# Fitting a nanobody to a Vibrio DUF2492 protein

A glutamate sits at the end of a short helix in the target, a DUF2492 family protein from an unclassified Vibrio, just before the chain turns into a loop of asparagine, serine and leucine. This corner is the site for our binder, a nanobody. Every structure and binding outcome here is a computer prediction, with nothing measured in the laboratory.

Target sequence, possibly a single domain of the protein: MAQQIHGHTVLDILSENSLTREELKSYLTEKYGKDVLFHTCQSEGLDFDTLFDFFISKQKVSCVAGKFSSCAANKCAH

Starting nanobody: QVQLVESGGGLVQPGRSLRLSCAASGYMVDSLKMAWYRQAPGKQRELVASINSRGRANYADSVKGRFTISRDNGKNTVYLQMNSLKPEDTAVYYCNVVFLDYWGQGTQVTVSS

Modelled complex:
Amino acid sequence: MAQQIHGHTVLDILSENSLTREELKSYLTEKYGKDVLFHTCQSEGLDFDTLFDFFISKQKVSCVAGKFSSCAANKCAH
Amino acid sequence: QVQLVESGGGLVQPGRSLRLSCAASGYMVDSLKMAWYRQAPGKQRELVASINSRGRANYADSVKGRFTISRDNGKNTVYLQMNSLKPEDTAVYYCNVVFLDYWGQGTQVTVSS
């Protein structure tokens, strides 16, 4: 059984740091492996790019000058 | 490559104050969580204070009310104001970029009568 990383872990990183998409993807790849998968309350088996596009589409993250940060209190509640 | 240079350490009497600075170069750290750690002889390195990208600070219980971490918006510098210093505060103080795990060389603080 493969363990997947919950998307709120990614949002927690972005609540403490403002990072480019590339910086965040590189960190997650180094820590969890290049084949790491993610899940949300509604979806499983997401790669990073699919997860992050979901966050953008649901306004879970905001971007200033290429640096992303998470909005407060917006994990699975949406 | 990130360089972190701590300064402001020294020898002071108990009850006095020091202000440590951590100047970063080679990378902008104003959007990253930053921390101060200290290590006394014979002890493990311990977290003293942290400040996140939004300015929220956290402190070790041993320094709450006496130390204040701050950052200068846009100056790539983090500070530690240390008031009411005690002999048990004697240590090498290190600045750390938490996310990237980069460390400075440290600055010595000695509190002795």

Numbering runs sequentially along each chain, without an antibody scheme. At the start, the binder's S31, L32 and K33 in CDR1 and N52 and S53 in CDR2 gather around the target's E16, N17 and S18. Binder R54 reaches the backbone of target S70, binder Y27 hydrogen-bonds to target E23, and F99 in CDR3 lies against target I13, N17, L19 and Y27.

Each design mutates the best nanobody so far, called the template, and is compared with it. All mutations are in the binder.

## 1. F99S

The model says F99S weakens the interface. The phenylalanine ring covers the target's I13, N17, L19 and Y27, a largely nonpolar patch. Serine is small and polar, so it probably leaves that patch exposed, though the variant has no reliable pose to confirm this. The template keeps F99.

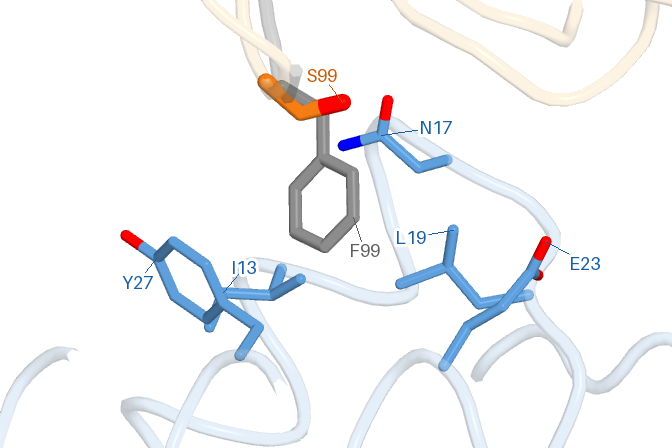
F99S laid onto the template's pose, with the old side chain gray, the new one orange and target residues, including I13, L19 and Y27, blue. Each close-up shows one of several predicted models, with close polar atoms joined by dashes; some don't hold up in repeat predictions, and the text doesn't count them.

## 2. L32E

For L32E, the computed verdict is strongly destabilizing for binding. L32 rests against the target's N17, and the model cannot place the glutamate variant with confidence. Burying a charge where a hydrocarbon used to sit is a plausible cost, and L32 stays.

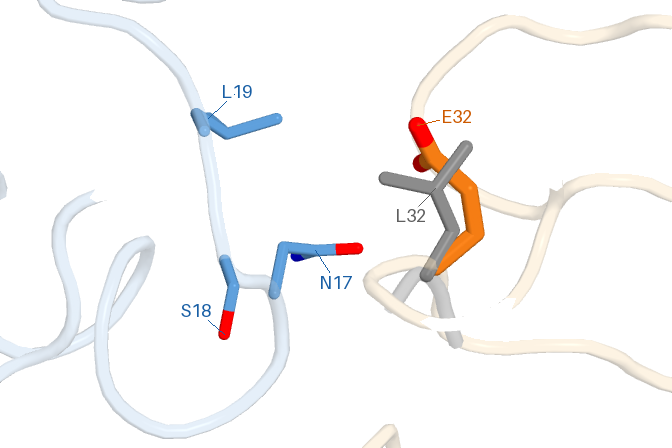
L32E overlaid on the template's pose beside target N17, S18 and L19.

## 3. S31I + F99Y

The S31I + F99Y variant looks, in the prediction, like a far worse binder than the template. S31 hydrogen-bonds to the target's S18 through both backbone and side chain, and isoleucine has no hydroxyl to offer. Tyrosine meanwhile brings a hydroxyl to the nonpolar patch. No dependable pose emerges, either mutation could be responsible, and both are dropped.

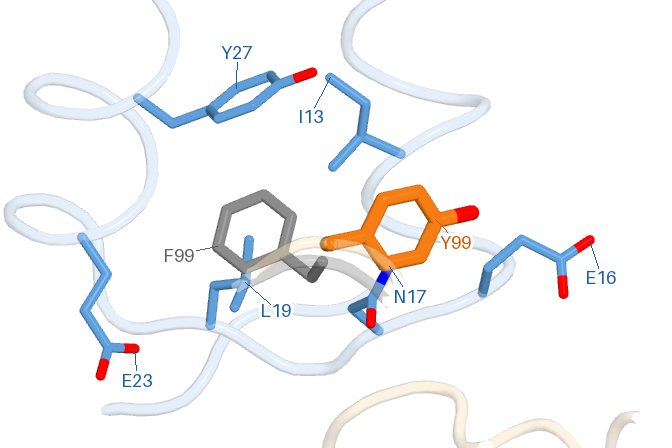
F99Y superimposed on the template's pose near target I13, N17, L19 and Y27.

## 4. S53N

What S53N does to predicted binding is improve it greatly. Serine at this CDR2 position bonds to the backbone of target E16 through both its own backbone and its hydroxyl, and touches N17. Asparagine gives up the hydroxyl's bond but keeps the backbone pairing, lies against both E16 and N17, and hydrogen-bonds to S18. Its longer, neutral amide seems well matched to this polar turn. This design becomes the template.

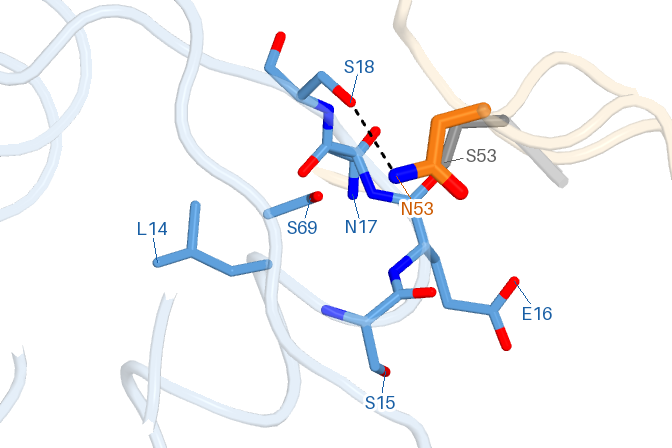
S53N beside target E16, N17 and S18.

## 5. F99K

Predicted affinity following F99K turns out about the same. The pose, however, shifts. Lysine touches the target's I13 and E16, giving up the ring's contacts with N17, L19 and Y27. The binder's own Y27 now covers target L19 and bonds to the E23 backbone, while binder V98 bonds through its backbone to target N17. In exchange, binder N52 and N53 loosen their hold on E16. Gains and losses appear to cancel, and F99 remains.

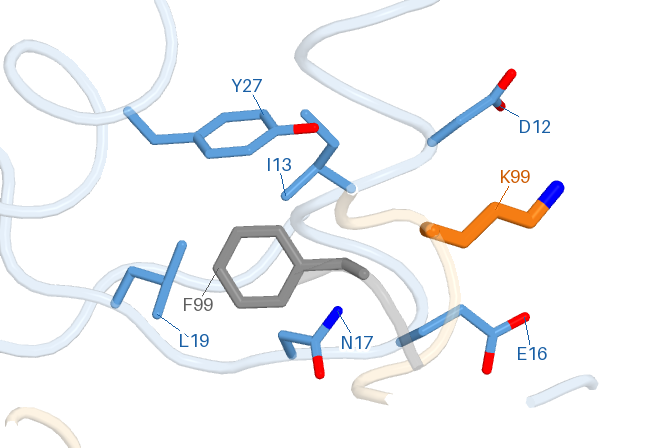
F99K with target I13, E16, N17, L19 and Y27.

## 6. N53D

According to the model, N53D severely weakens the interface. Aspartate keeps the asparagine's contacts with target E16, N17 and S18, and even adds a hydrogen bond to the S18 backbone, so lost contacts cannot explain the result. The likelier cause is a negative charge placed beside the acidic E16 and partly removed from water. N53 is retained.

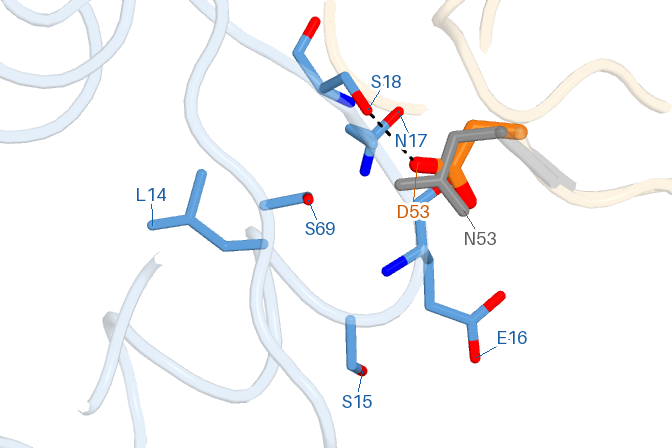
N53D next to target E16, N17 and S18.

## 7. L32V + N53E

L32V + N53E is predicted to be highly destabilizing for binding. Valine shortens a side chain that touches target N17 and L19 in this template, and glutamate replaces the amide that bonds to S18. The pose is uncertain. Another acid near target E16 would fit the lesson of N53D, but the valine may contribute too. Neither is kept.

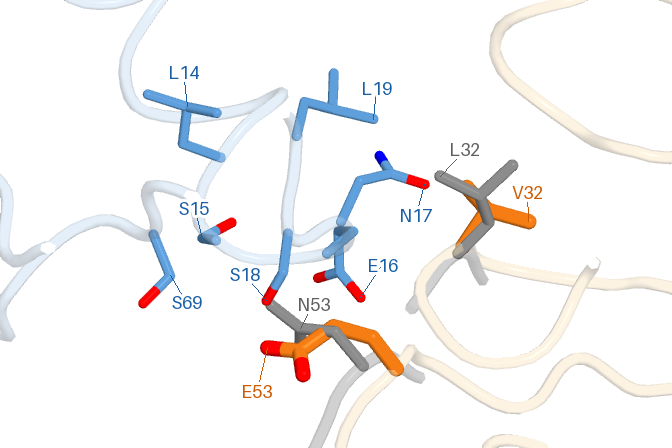
N53E and L32V around target E16, N17, S18 and L19.

## 8. K33R + N52H

As modelled, K33R + N52H looks like a much poorer binder than the template. Arginine preserves the lysine's contacts with target E16 and N17, and adds a salt bridge and a backbone hydrogen bond to E16. Histidine still touches E16 but loses the hydrogen bond that N52 makes to it. That loss, or crowding by larger side chains, may outweigh the gains. The template is unchanged.

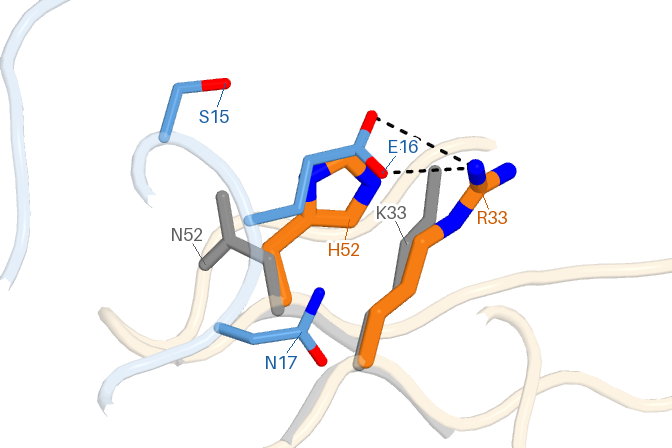
K33R and N52H near target S15, E16 and N17.

## 9. K33T

The effect of K33T on computed binding is a steep reduction. K33 runs alongside the target's E16 while its backbone bonds to N17. The threonine variant yields no trustworthy pose, but a short, branched, neutral side chain would supply neither the lysine's reach nor its positive charge near the glutamate. K33 stays.

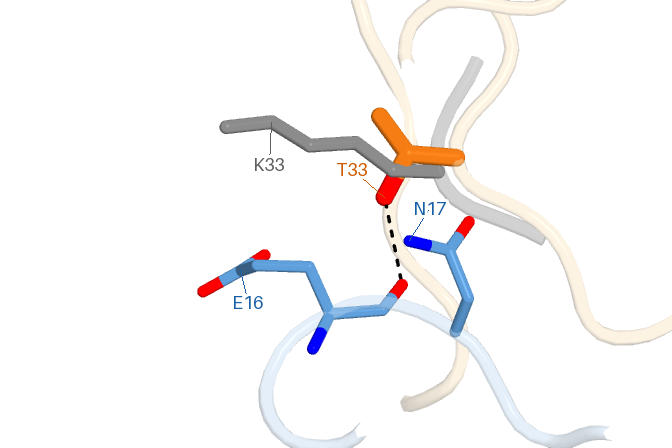
K33T beside target E16 and N17.

## 10. M28D + L100Y

After M28D + L100Y, predicted affinity comes out higher. In CDR1, M28 has no lasting contact with the target, whereas aspartate forms a salt bridge with target K67. In CDR3, L100 lies against target Y27, and the tyrosine replacing it only grazes L19 and E23. Binder N53 also gains a hydrogen bond to the backbone of target N17.

The new charge pair is an appealing explanation, but the mutations arrive together and neither can claim the credit alone. Both enter the template.

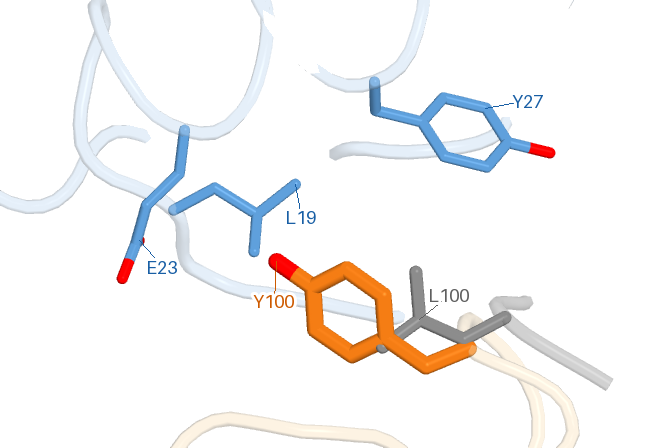
L100Y near target L19, E23 and Y27.

## 11. L32F

The model finds that L32F weakens the interface. Leucine touches target N17 here, and phenylalanine reaches L19 as well. Next door, however, binder S31 loses its hydrogen bond to the backbone of target S18. The bulkier ring may gain surface at the expense of its neighbor's alignment, and the template keeps leucine.

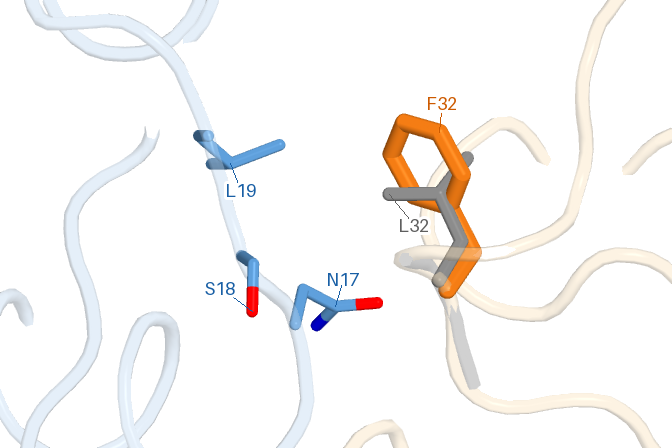
L32F against target N17, S18 and L19.

## 12. N53R

The predicted verdict on N53R is sharply destabilizing for binding. Arginine reaches farther than asparagine, bonding to the backbones of target L14, S15 and S70 and touching S69. Yet it lacks the amide's hydrogen bonds to N17 and S18, and binder K33 loses the salt bridge it makes with target E16 in this template. A large cation seems to disturb the local arrangement more than its added contacts repay. N53 remains.

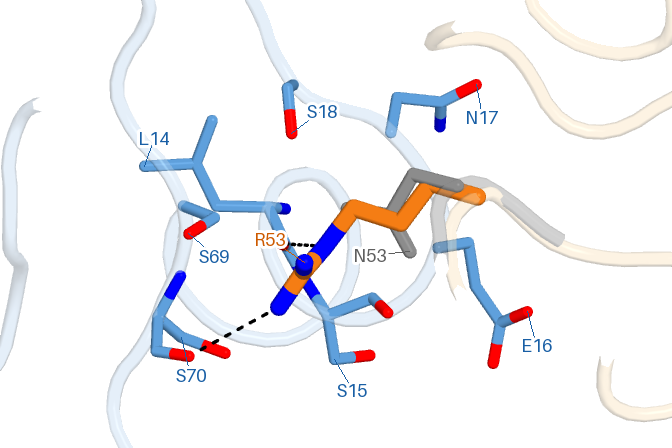
N53R among target L14, S15, E16, N17, S18, S69 and S70.

## 13. F99L

The F99L variant is predicted to be a better binder than the template. Leucine touches the target's I13, N17, L19 and Y27, just as phenylalanine does, so the contacts alone do not explain the gain. A smaller, branched hydrocarbon may settle into the patch more comfortably than a flat ring. L99 joins the template.

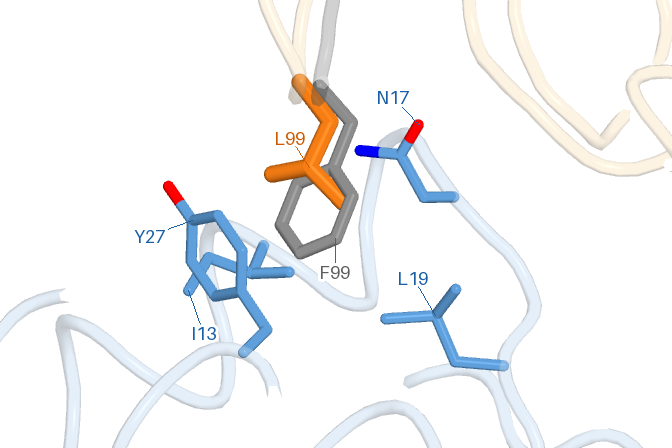
F99L against target I13, N17, L19 and Y27.

## 14. D28N + Y100H

What D28N + Y100H does to modelled binding is reduce it. Neutral asparagine loses the salt bridge to target K67 and finds no stable partner. Y100, which lies against target Y27 in the current template, becomes a histidine that only brushes it. Both contacts weaken at once, so their shares of the loss are unknown. D28 and Y100 stay.

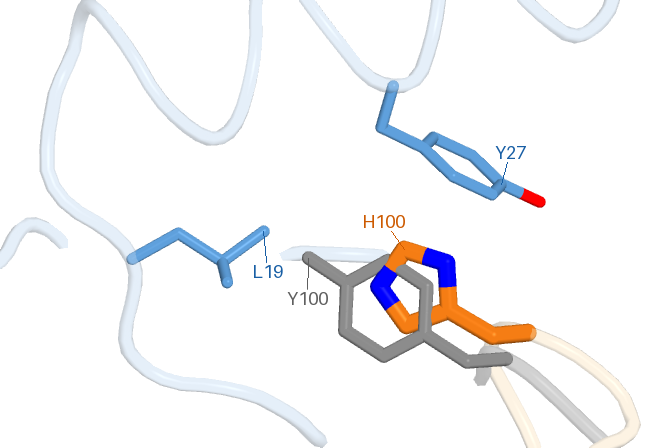
Y100H near target L19 and Y27.

## 15. K33G + R54W

Expected affinity following K33G + R54W is far lower. Glycine removes the side chain that pairs with target E16, and tryptophan replaces the arginine that bonds to the backbone of target S70. Both changes also strip away positive charge. With no convincing pose, the damage cannot be assigned to either, and both are discarded.

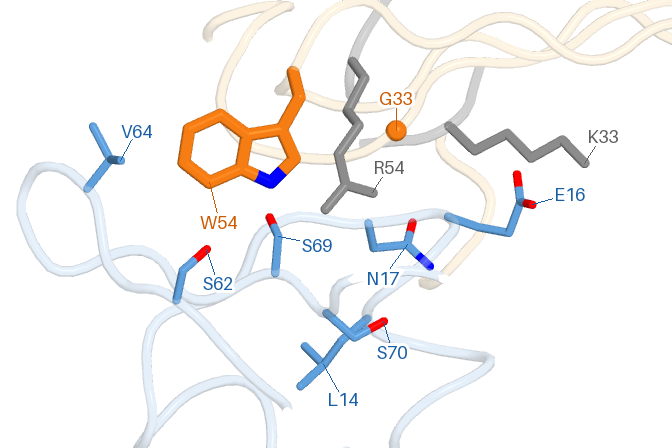
R54W and K33G with target E16, N17, S69 and S70.

## 16. K33Y + L99T

The model says K33Y + L99T weakens the interface substantially. Tyrosine cannot reproduce the lysine's salt bridge to target E16, and threonine offers less hydrocarbon than leucine to target I13, L19 and Y27. These are chemical inferences, since the variant's placement is unresolved. The template stands.

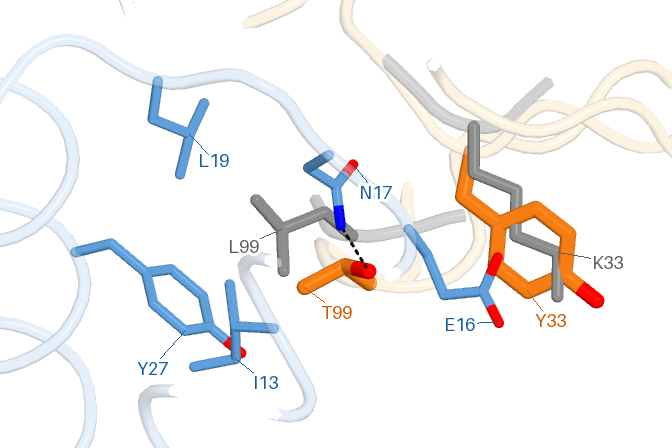
L99T and K33Y near target I13, E16, N17, L19 and Y27.

## 17. L99S

L99S is computed to be strongly destabilizing for binding. Serine hydrogen-bonds to target N17 and still touches target Y27, but the leucine's contacts with I13 and L19 vanish. As F99S also suggests, a small polar group seems a poor exchange for covering this patch. L99 is kept.

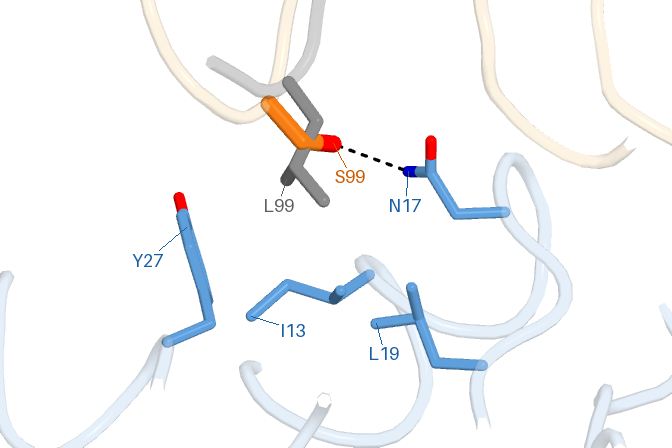
L99S facing target I13, N17, L19 and Y27.

## 18. L32I + L99M

In the model, L32I + L99M looks like a worse binder than the template. Isoleucine still meets target N17, and methionine preserves the leucine's contacts while adding a backbone hydrogen bond to target Y27. Farther away, binder D28 loses its salt bridge with target K67. Even conservative swaps may nudge a loop out of position, though which one matters here is unclear. Both leucines stay.

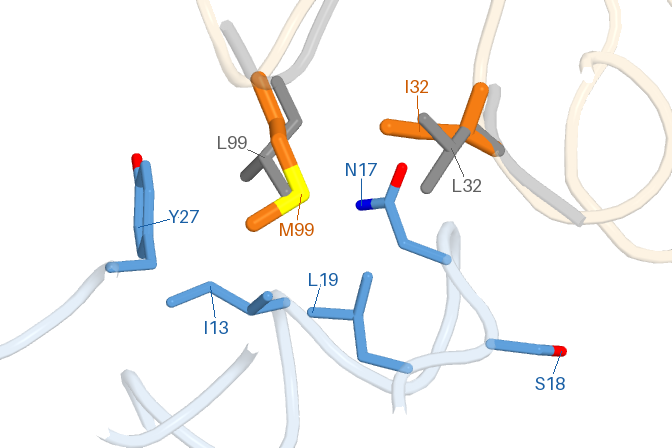
L99M and L32I beside target I13, N17, S18, L19 and Y27.

## 19. L99Q

L99Q cuts predicted binding steeply. Glutamine touches target I13, N17 and Y27 and hydrogen-bonds to N17 and Y27, but loses the leucine's contact with L19. The new bonds apparently fail to pay for a polar amide on a greasy surface. Lysine's neutral result at this position comes with a shifted pose, in which another binder residue covers L19. The template retains L99.

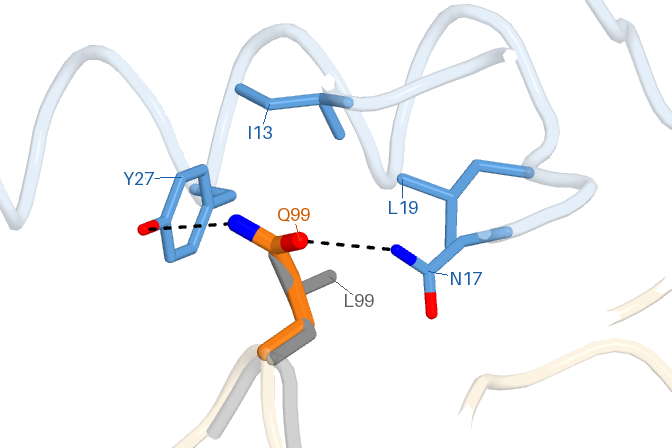
L99Q with target I13, N17, L19 and Y27.

## The resulting nanobody

The best design is design 13, which carries M28D + S53N + F99L + L100Y. It is predicted to bind far better than the starting nanobody, and its modelled interface is confident.

Final sequence: QVQLVESGGGLVQPGRSLRLSCAASGYDVDSLKMAWYRQAPGKQRELVASINNRGRANYADSVKGRFTISRDNGKNTVYLQMNSLKPEDTAVYYCNVVLYDYWGQGTQVTVSS

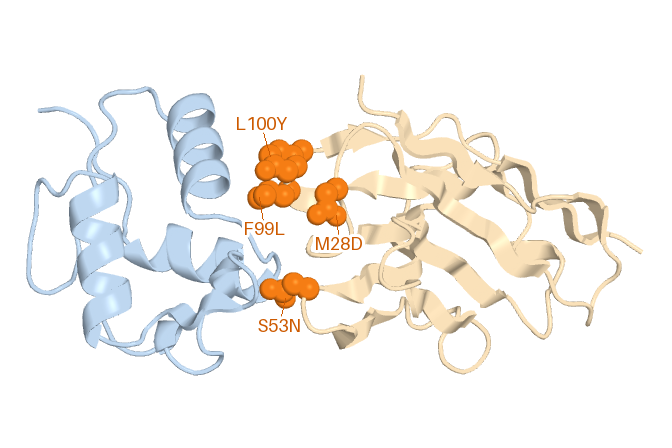
The final complex, with the target pale blue, the binder pale orange and side chains that differ from the start shown as orange spheres.

## What this target wants from a binder

The predictions favor a close polar fit around the target's E16, N17 and S18. At binder position 53 they prefer asparagine, a compact, neutral side chain that can both donate and accept hydrogen bonds. Serine does less well, and aspartate and arginine fare badly despite extra contacts. Position 33 favors lysine, long and positive beside E16, while position 32 favors leucine over an acid or an aromatic ring. Binder S31, N52 and R54 supply further hydrogen bonds and are sensible to preserve, although each is changed only alongside another mutation.

Over the target's I13, L19 and Y27, the predictions favor a medium-sized hydrophobic residue at binder position 99, with leucine ahead of phenylalanine. Serine and glutamine do poorly, and lysine breaks even only in a different pose. At the margins, binder D28 opposite target K67 and binder Y100 beside target Y27 are favored as a pair.

The changes to avoid, on these predictions, are acids at binder positions 32 and 53, loss of the lysine beside target E16, polar groups that leave the hydrophobic patch uncovered, and added bulk that wins new contacts by breaking existing ones.